The target was a bacterial PIN domain-containing protein.

Target sequence: MRLLLDTHILIWAGGDSERLPDRLRALIEDDQNELLFSPASLWEIAINQAQIRPDFRADPSMLRERLLQNGYVELPINGEHALAIAALPPIHKDPFDRMLIAQSKIEGVPLVTVDQTVLQYPGLMEF

Starting nanobody, numbered sequentially along the chain: QVQLVESGGGSVQAGGSLRLSCAASGYGFGLRIMAWFRQAPGKGDERVAVIFPRSGNTNYADSVKGRFTISQDNAKNTVYLQMNSLKPEDTALYYCASESLLSIGEDGINWGQGTQVTVSS

Predicted complex (target, then binder):
């Protein structure tokens, strides 16, 4: 199964796996699953990492390189994704999460998250 | 928390081979990079081999390319370093590390205690 990881799940999977809920950790550890990440998450980390994890410093270029080397697949953002944001209900205001939701819907892949606001969106695939 | 225990060090004549093992406990998913480092007397740490456990991709220091091979056995949570054509300059304390995909520098590294390799001419 192809799984798009939201930014916090990506961060926890990459370096702080004890924070993953047991079910999500098992899902991510299953090598039958293909792990996808979005440039939106790299962008969010580049500008907001102190708010996400005040106790560490990531180099987004190094993170991207290491993710790709470890077999993660980058899910590119395109114009169709960008336009799909406009059709999203105004449930979540964070532009990074809205892009992830749009990519999830357009590409037909589950968005792995613990964010209860994101989980309110209709039409997301279950994971 | 990843716990790392190295084994397989020892003394060998130049041209010989050794195989190091690193058993990882608490390491239950393919999310962290595994590496072998070495520290020769009076020198800093050198990362000699890296394996990405989910993909199996590897990288080597130029000083060991073609002579050393890193590999993994995911069923045993174990990483190996096969060292062939050993030279006296390979004499060092060898230790494995579990590295975060996220952190720059040592903040994201869990270290083993090390195993000594001595290569005599």
């Amino acid at each position: 199964m192809r799984l798009l990881l939201d930014t916090h799940i990506l961060i926890w999977a990459g370096g702080d796996s004890e924070r993953l809920p047991d079910r999500l950790r098992a899902l991510i550890e299953d090598d039958q699953n293909e792990l996808l990440f979005s440039p939106a998450s790299l962008w969010e980390i580049a500008i907001n990492q102190a708010q996400i994890r005040p106790d560490f410093r990531a180099d987004p270029s190094m993170l991207r390189e290491r993710l790709l080397q470890n077999g993660y697949v980058e899910l590119p953002i395109n114009g169709e994704h960008a336009l799909a944001i406009a059709a999203l209900p105004p449930i979540h205001k964070d532009p990074f999460d809205r892009m992830l939701i749009a990519q999830s819907k357009i590409e037909g892949v589950p968005l792995v998250t613990v964010d209860q606001t994101v989980l309110q969106y209709p039409g997301l695939m279950e994971f | 928390q990843v716990q790392l225990v190295e084994s397989g060090g020892g003394s060998v004549q130049a041209g010989g081979s050794l195989r190091l093992s690193c058993a990882a406990s608490g390491y239950g998913f393919g999310l962290r990079i595994m590496a072998w480092f070495r520290q020769a007397p009076g020198k800093g740490d050198e990362r000699v081999a890296v394996i990405f456990p989910r993909s199996g991709n590897t990288n080597y220091a130029d000083s060991v390319k073609g002579r050393f091979t890193i590999s993994q056995d995911n069923a045993k949570n174990t990483v190996y370093l096969q060292m062939n054509s050993l030279k006296p300059e390979d004499t060092a304390l060898y230790y494995c590390a579990s590295e975060s995909l996220l952190s720059i520098g040592e903040d994201g590294i869990n270290w083993g205690q090390g195993t000594q390799v001595t290569v005599s001419s």

All structures and outcomes here were computed rather than measured, and real binding may differ.

In predicted binding, F52Y was neither a gain nor a loss relative to the reference, the best design so far and at this point the starting nanobody. In the binder's CDR2, tyrosine lay against target Arg66, Gln69 and Asn70 just as phenylalanine had, suggesting that the hydroxyl added little. Phe52 stayed.

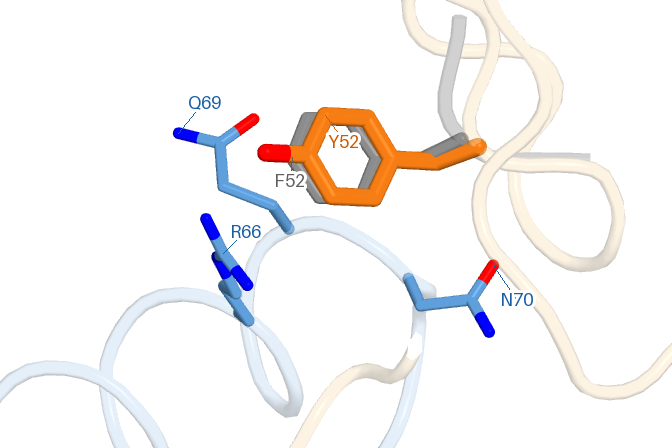
F52Y beside target Arg66, Gln69 and Asn70, with the old side chain gray, the new one orange and target residues blue. These views use one predicted model apiece and draw its polar contacts as dashes; the text goes by what most predictions agree on, which may be fewer bonds.

For F29Y, in CDR1, essentially no change in binding was predicted. Phenylalanine had only grazed target Glu29, and tyrosine made no lasting contact, so there was apparently little at stake.

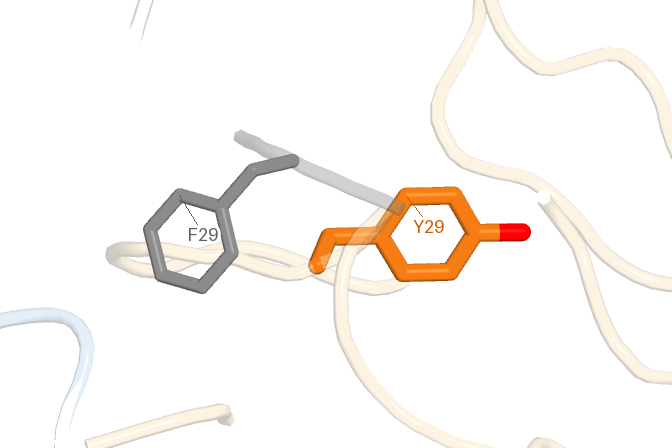
F29Y, with the old binder laid onto the new pose and no target residue close enough to draw.

Against the reference, S55L was predicted to make a much poorer binder. The CDR2 serine had rested on target Asn70 and hydrogen-bonded to the backbone of Gln69. Leucine, whose side chain cannot hydrogen-bond, gave up both contacts and lay against Gly71. A small polar residue probably suited this spot better, and Ser55 was kept.

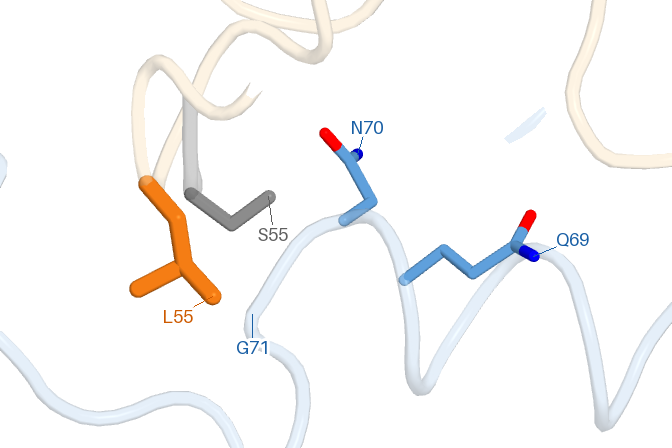
S55L with target Gln69, Asn70 and Gly71.

Modelled engagement of the target persisted about unchanged with G30Y. This CDR1 position kept its backbone hydrogen bond to target Asn70, while the new ring reached Glu29. The added contact brought no clear benefit, and glycine remained.

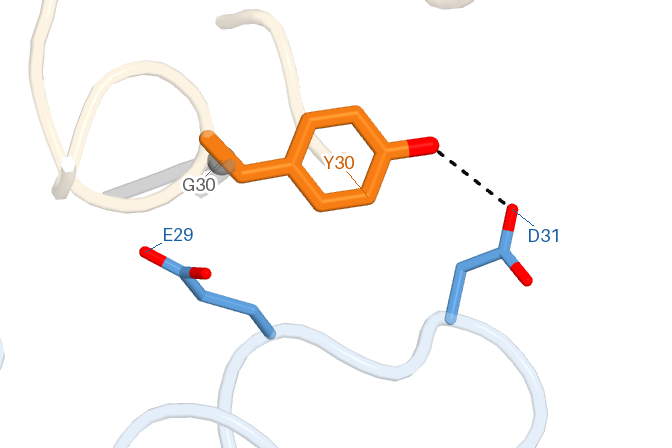
G30Y with target Glu29 and Asp31.

The S103A edit, in CDR3, seemed to do nothing for predicted binding. Serine had brushed target Phe56, Arg57, Met62 and Arg66, and alanine's contacts were similarly faint. The serine hydroxyl was probably contributing little.

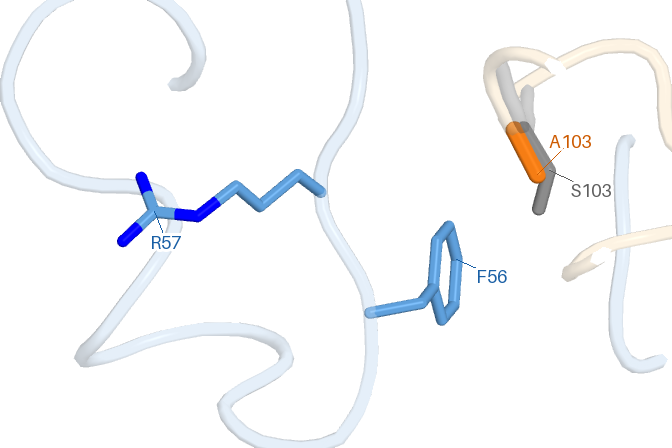
S103A with target Phe56 and Arg57.

L31F was expected to make the binder more potent at binding the target. Leucine in CDR1 had touched target Ala13 and Ile28. Phenylalanine kept these and extended to Ser17, Leu20, Arg25 and Glu29, while binder Pro53 and Ser55 gained contacts with target Asn70. The broad ring plausibly covered more of this patch, where nonpolar side chains sit beside the carbon stems of charged ones. This variant became the reference.

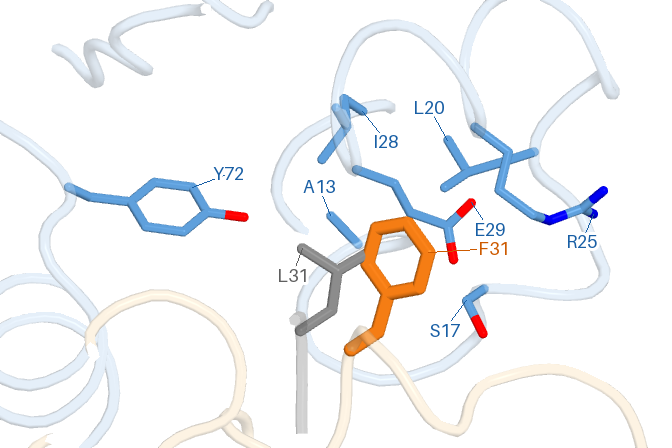
L31F among target Ala13, Ser17, Leu20, Arg25, Ile28, Glu29 and Tyr72.

In terms of computed binding, G108N was level with the new reference. Neither glycine nor asparagine at this CDR3 position held a contact with the target. Binder Leu102 exchanged target Gly15 for Leu67 without evident effect, and the edit was dropped.

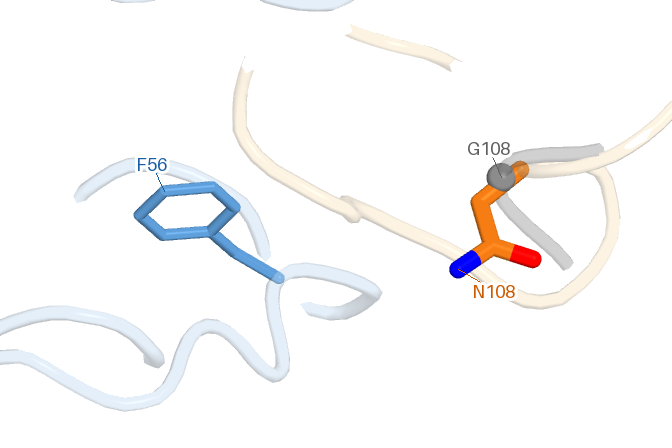
G108N with target Phe56.

The predicted change in binding for R32L was negligible. The CDR1 arginine had just skimmed target Gly15, and leucine made no stable contact. Binder Ser100 also lost its hydrogen bond to the backbone of target Gly14, suggesting that this bond was dispensable. Arg32 stayed.

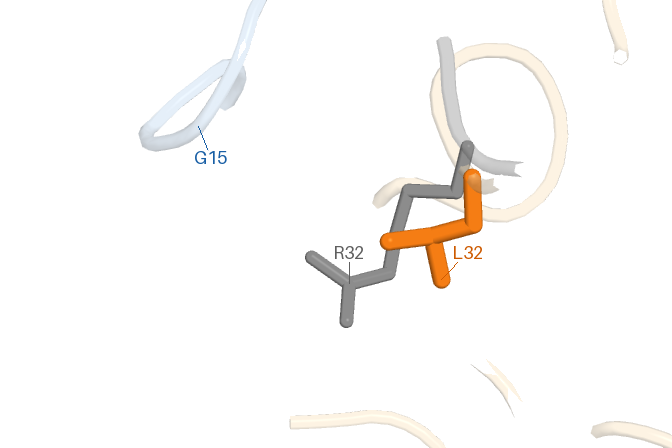
R32L with target Gly15.

Y27Q was predicted to leave the nanobody about as good a binder as the reference. The CDR1 tyrosine had leaned on target Glu18 and Arg25. Glutamine still touched Glu18 and hydrogen-bonded to Arg25, perhaps an even trade of ring packing for a polar bond. Tyr27 was retained.

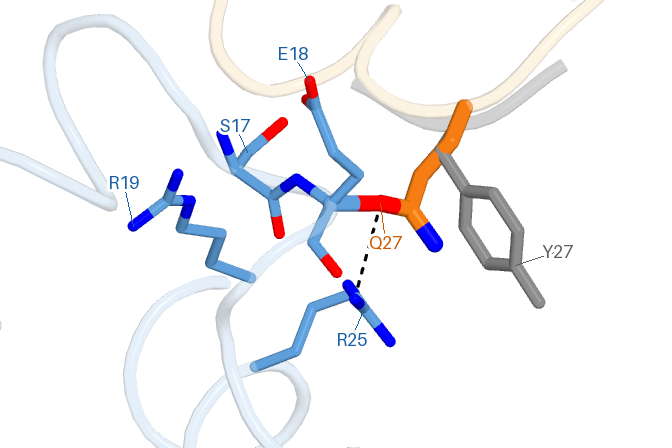
Y27Q with target Ser17, Glu18, Arg19 and Arg25.

With S55H, modelled engagement of the target waned. Serine's hydrogen bonds to target Gln69 and Asn70 disappeared, and histidine settled against Gly71, as leucine had. Binder Tyr27 also lost its packing on target Glu18 and Arg25. Because histidine can hydrogen-bond, polarity alone seemed insufficient here, and serine's small size probably mattered too. The edit was discarded.

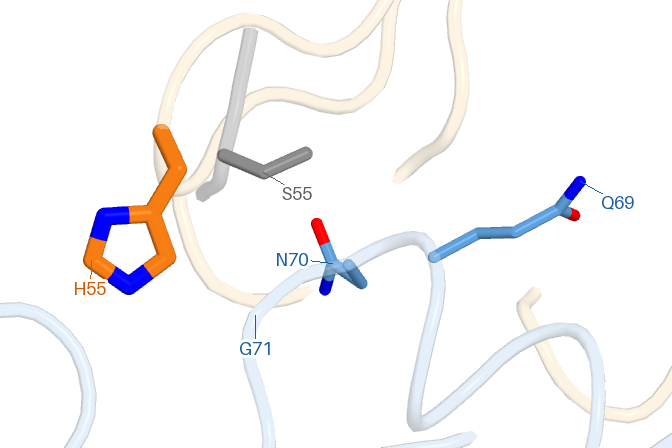
S55H with target Gln69, Asn70 and Gly71.

The S103Y edit seemed to help predicted binding. Where serine had made only glancing contacts, tyrosine packed against target Gly15, Asp16, Arg53, Phe56 and Ala58 and hydrogen-bonded to Asp16. Its binder neighbours Leu102 and Ile104 gained backbone hydrogen bonds to target Asp59 and Arg57, respectively. Since alanine had changed little, the benefit likely came from a ring that could reach these target loops and present a polar tip. The variant, carrying L31F and S103Y, became the reference.

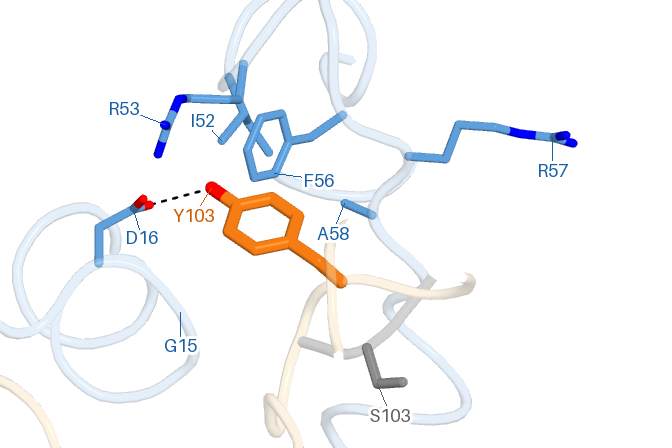
S103Y among target Gly15, Asp16, Ile52, Arg53, Phe56, Arg57 and Ala58.

L102W was expected to make the binder less potent at binding than this reference. The CDR3 leucine had nestled against target Ile11, Gly14, Ala58 and Leu63, with backbone hydrogen bonds to Gly14 and Asp59. Tryptophan reached Gly15, Asp16 and Phe56 and hydrogen-bonded to the backbone of Ile11, but lost the Ala58 contact and both of leucine's backbone bonds. Binder Tyr103 also came away from target Gly15. The bulky ring may have unseated the loop despite its new contacts, and Leu102 was kept.

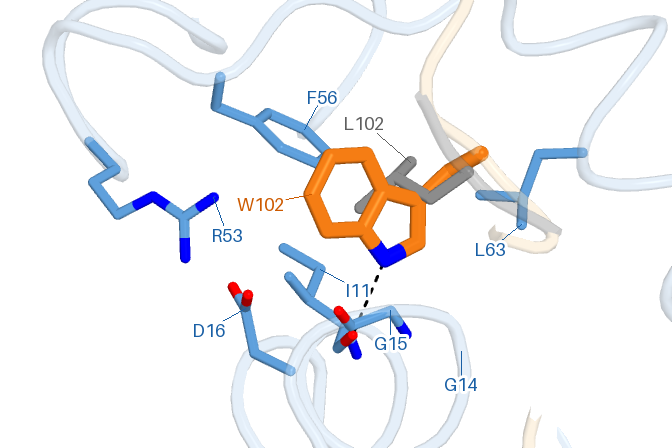
L102W among target Ile11, Gly14, Gly15, Asp16, Arg53, Phe56 and Leu63.

In predicted binding, F31R was a step backward from the reference. Arginine formed a salt bridge with target Glu29, but lost the ring's contacts with Ala13, Leu20 and Ile28 and brought a positive charge close to Arg25. The salt bridge apparently could not offset the lost nonpolar packing and likely repulsion, so Phe31 stayed.

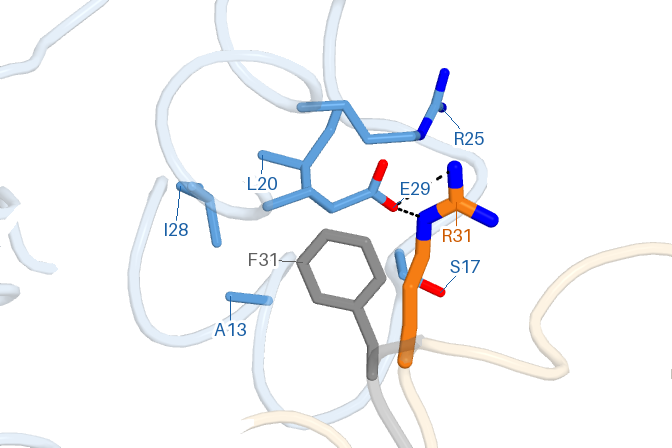
F31R among target Ala13, Ser17, Leu20, Arg25, Ile28 and Glu29.

For N57F, the computed change in binding was next to none. The CDR2 asparagine had hydrogen-bonded to the backbone of target Gln69, and phenylalanine packed against that residue instead. One contact may have compensated for the other, and the edit was not carried forward.

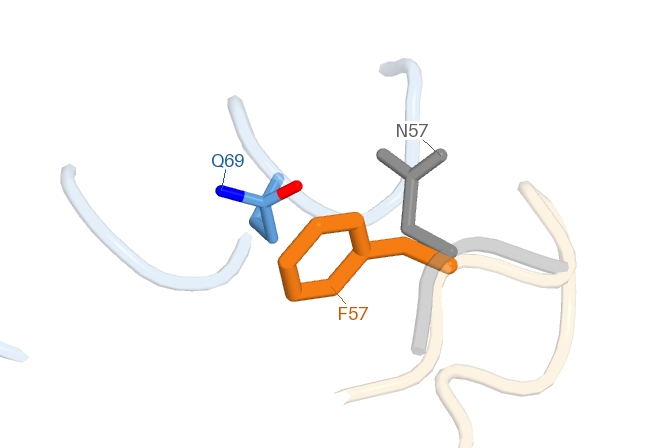
N57F with target Gln69.

Against the reference, L101T was predicted to yield a far poorer binder. Like leucine, threonine at this CDR3 position touched target Gly14 and Arg66 and kept the backbone hydrogen bond to Gly14. It even added a contact with Leu67 and a hydrogen bond to Asn70. However, binder Phe52 came away from target Arg66, and binder Pro53 from target Asn70. Leucine's larger nonpolar side chain may have supported that neighbouring packing, though the contacts did not fully explain so large a drop. Leu101 remained.

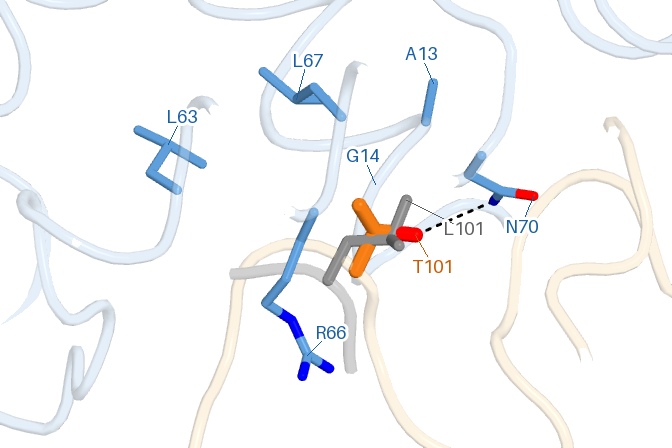
L101T among target Ala13, Gly14, Leu63, Arg66, Leu67 and Asn70.

Modelled engagement of the target weakened with F31L, which restored the starting residue while keeping Tyr103. Of the patch that phenylalanine had covered, leucine touched only target Glu29. The contacts with target Asn70 that binder Pro53 and Ser55 had gained through L31F also vanished. This supported the inference that the ring both filled its own site and helped seat CDR2, and the reversal was rejected.

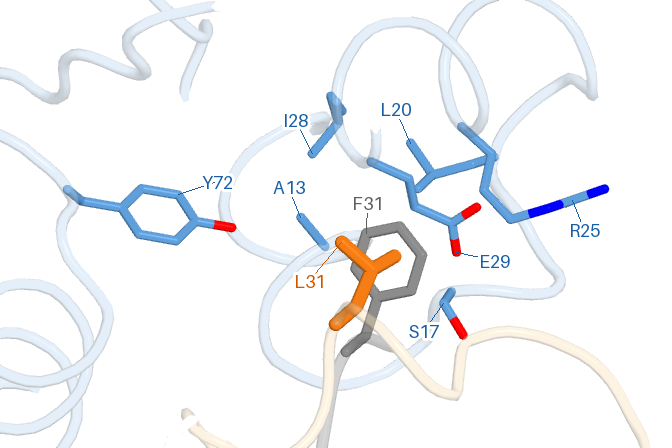
F31L among target Ala13, Ser17, Leu20, Arg25, Ile28, Glu29 and Tyr72.

The best design overall carried L31F and S103Y. It was predicted to bind far better than the starting nanobody, with a confidently modelled interface.

Final sequence: QVQLVESGGGSVQAGGSLRLSCAASGYGFGFRIMAWFRQAPGKGDERVAVIFPRSGNTNYADSVKGRFTISQDNAKNTVYLQMNSLKPEDTALYYCASESLLYIGEDGINWGQGTQVTVSS

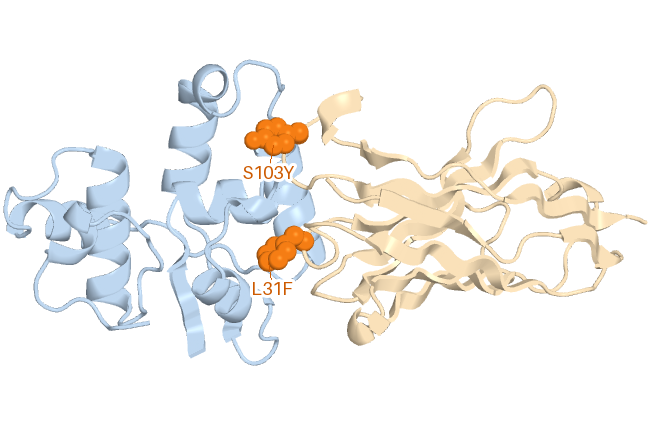
The final complex, with the target pale blue, the binder pale orange and the side chains changed by L31F and S103Y as orange spheres.

Against this target, the predictions favored aromatic rings at two underfilled sites: phenylalanine at binder position 31, over target Ala13, Leu20 and Ile28, and tyrosine at 103, beside target Asp16 and Phe56. They favored a small serine at 55, bonding to target Gln69 and Asn70, and leucines at 101 and 102, between target Gly14 and the helix bearing Leu63 and Arg66. Binder Arg54's hydrogen bonds to the target backbone and binder Glu99's salt bridge with target Arg66 were present in both the starting and final designs, but neither residue was varied.

The edits tried at binder positions 27, 29, 30, 32, 52, 57 and 108 made little predicted difference. The predictions argued against bulk at 55, tryptophan at 102, a shorter polar residue at 101, and a positive charge or smaller side chain at 31. They did not reward a new hydrogen bond or salt bridge when it came at the expense of existing packing or backbone bonds.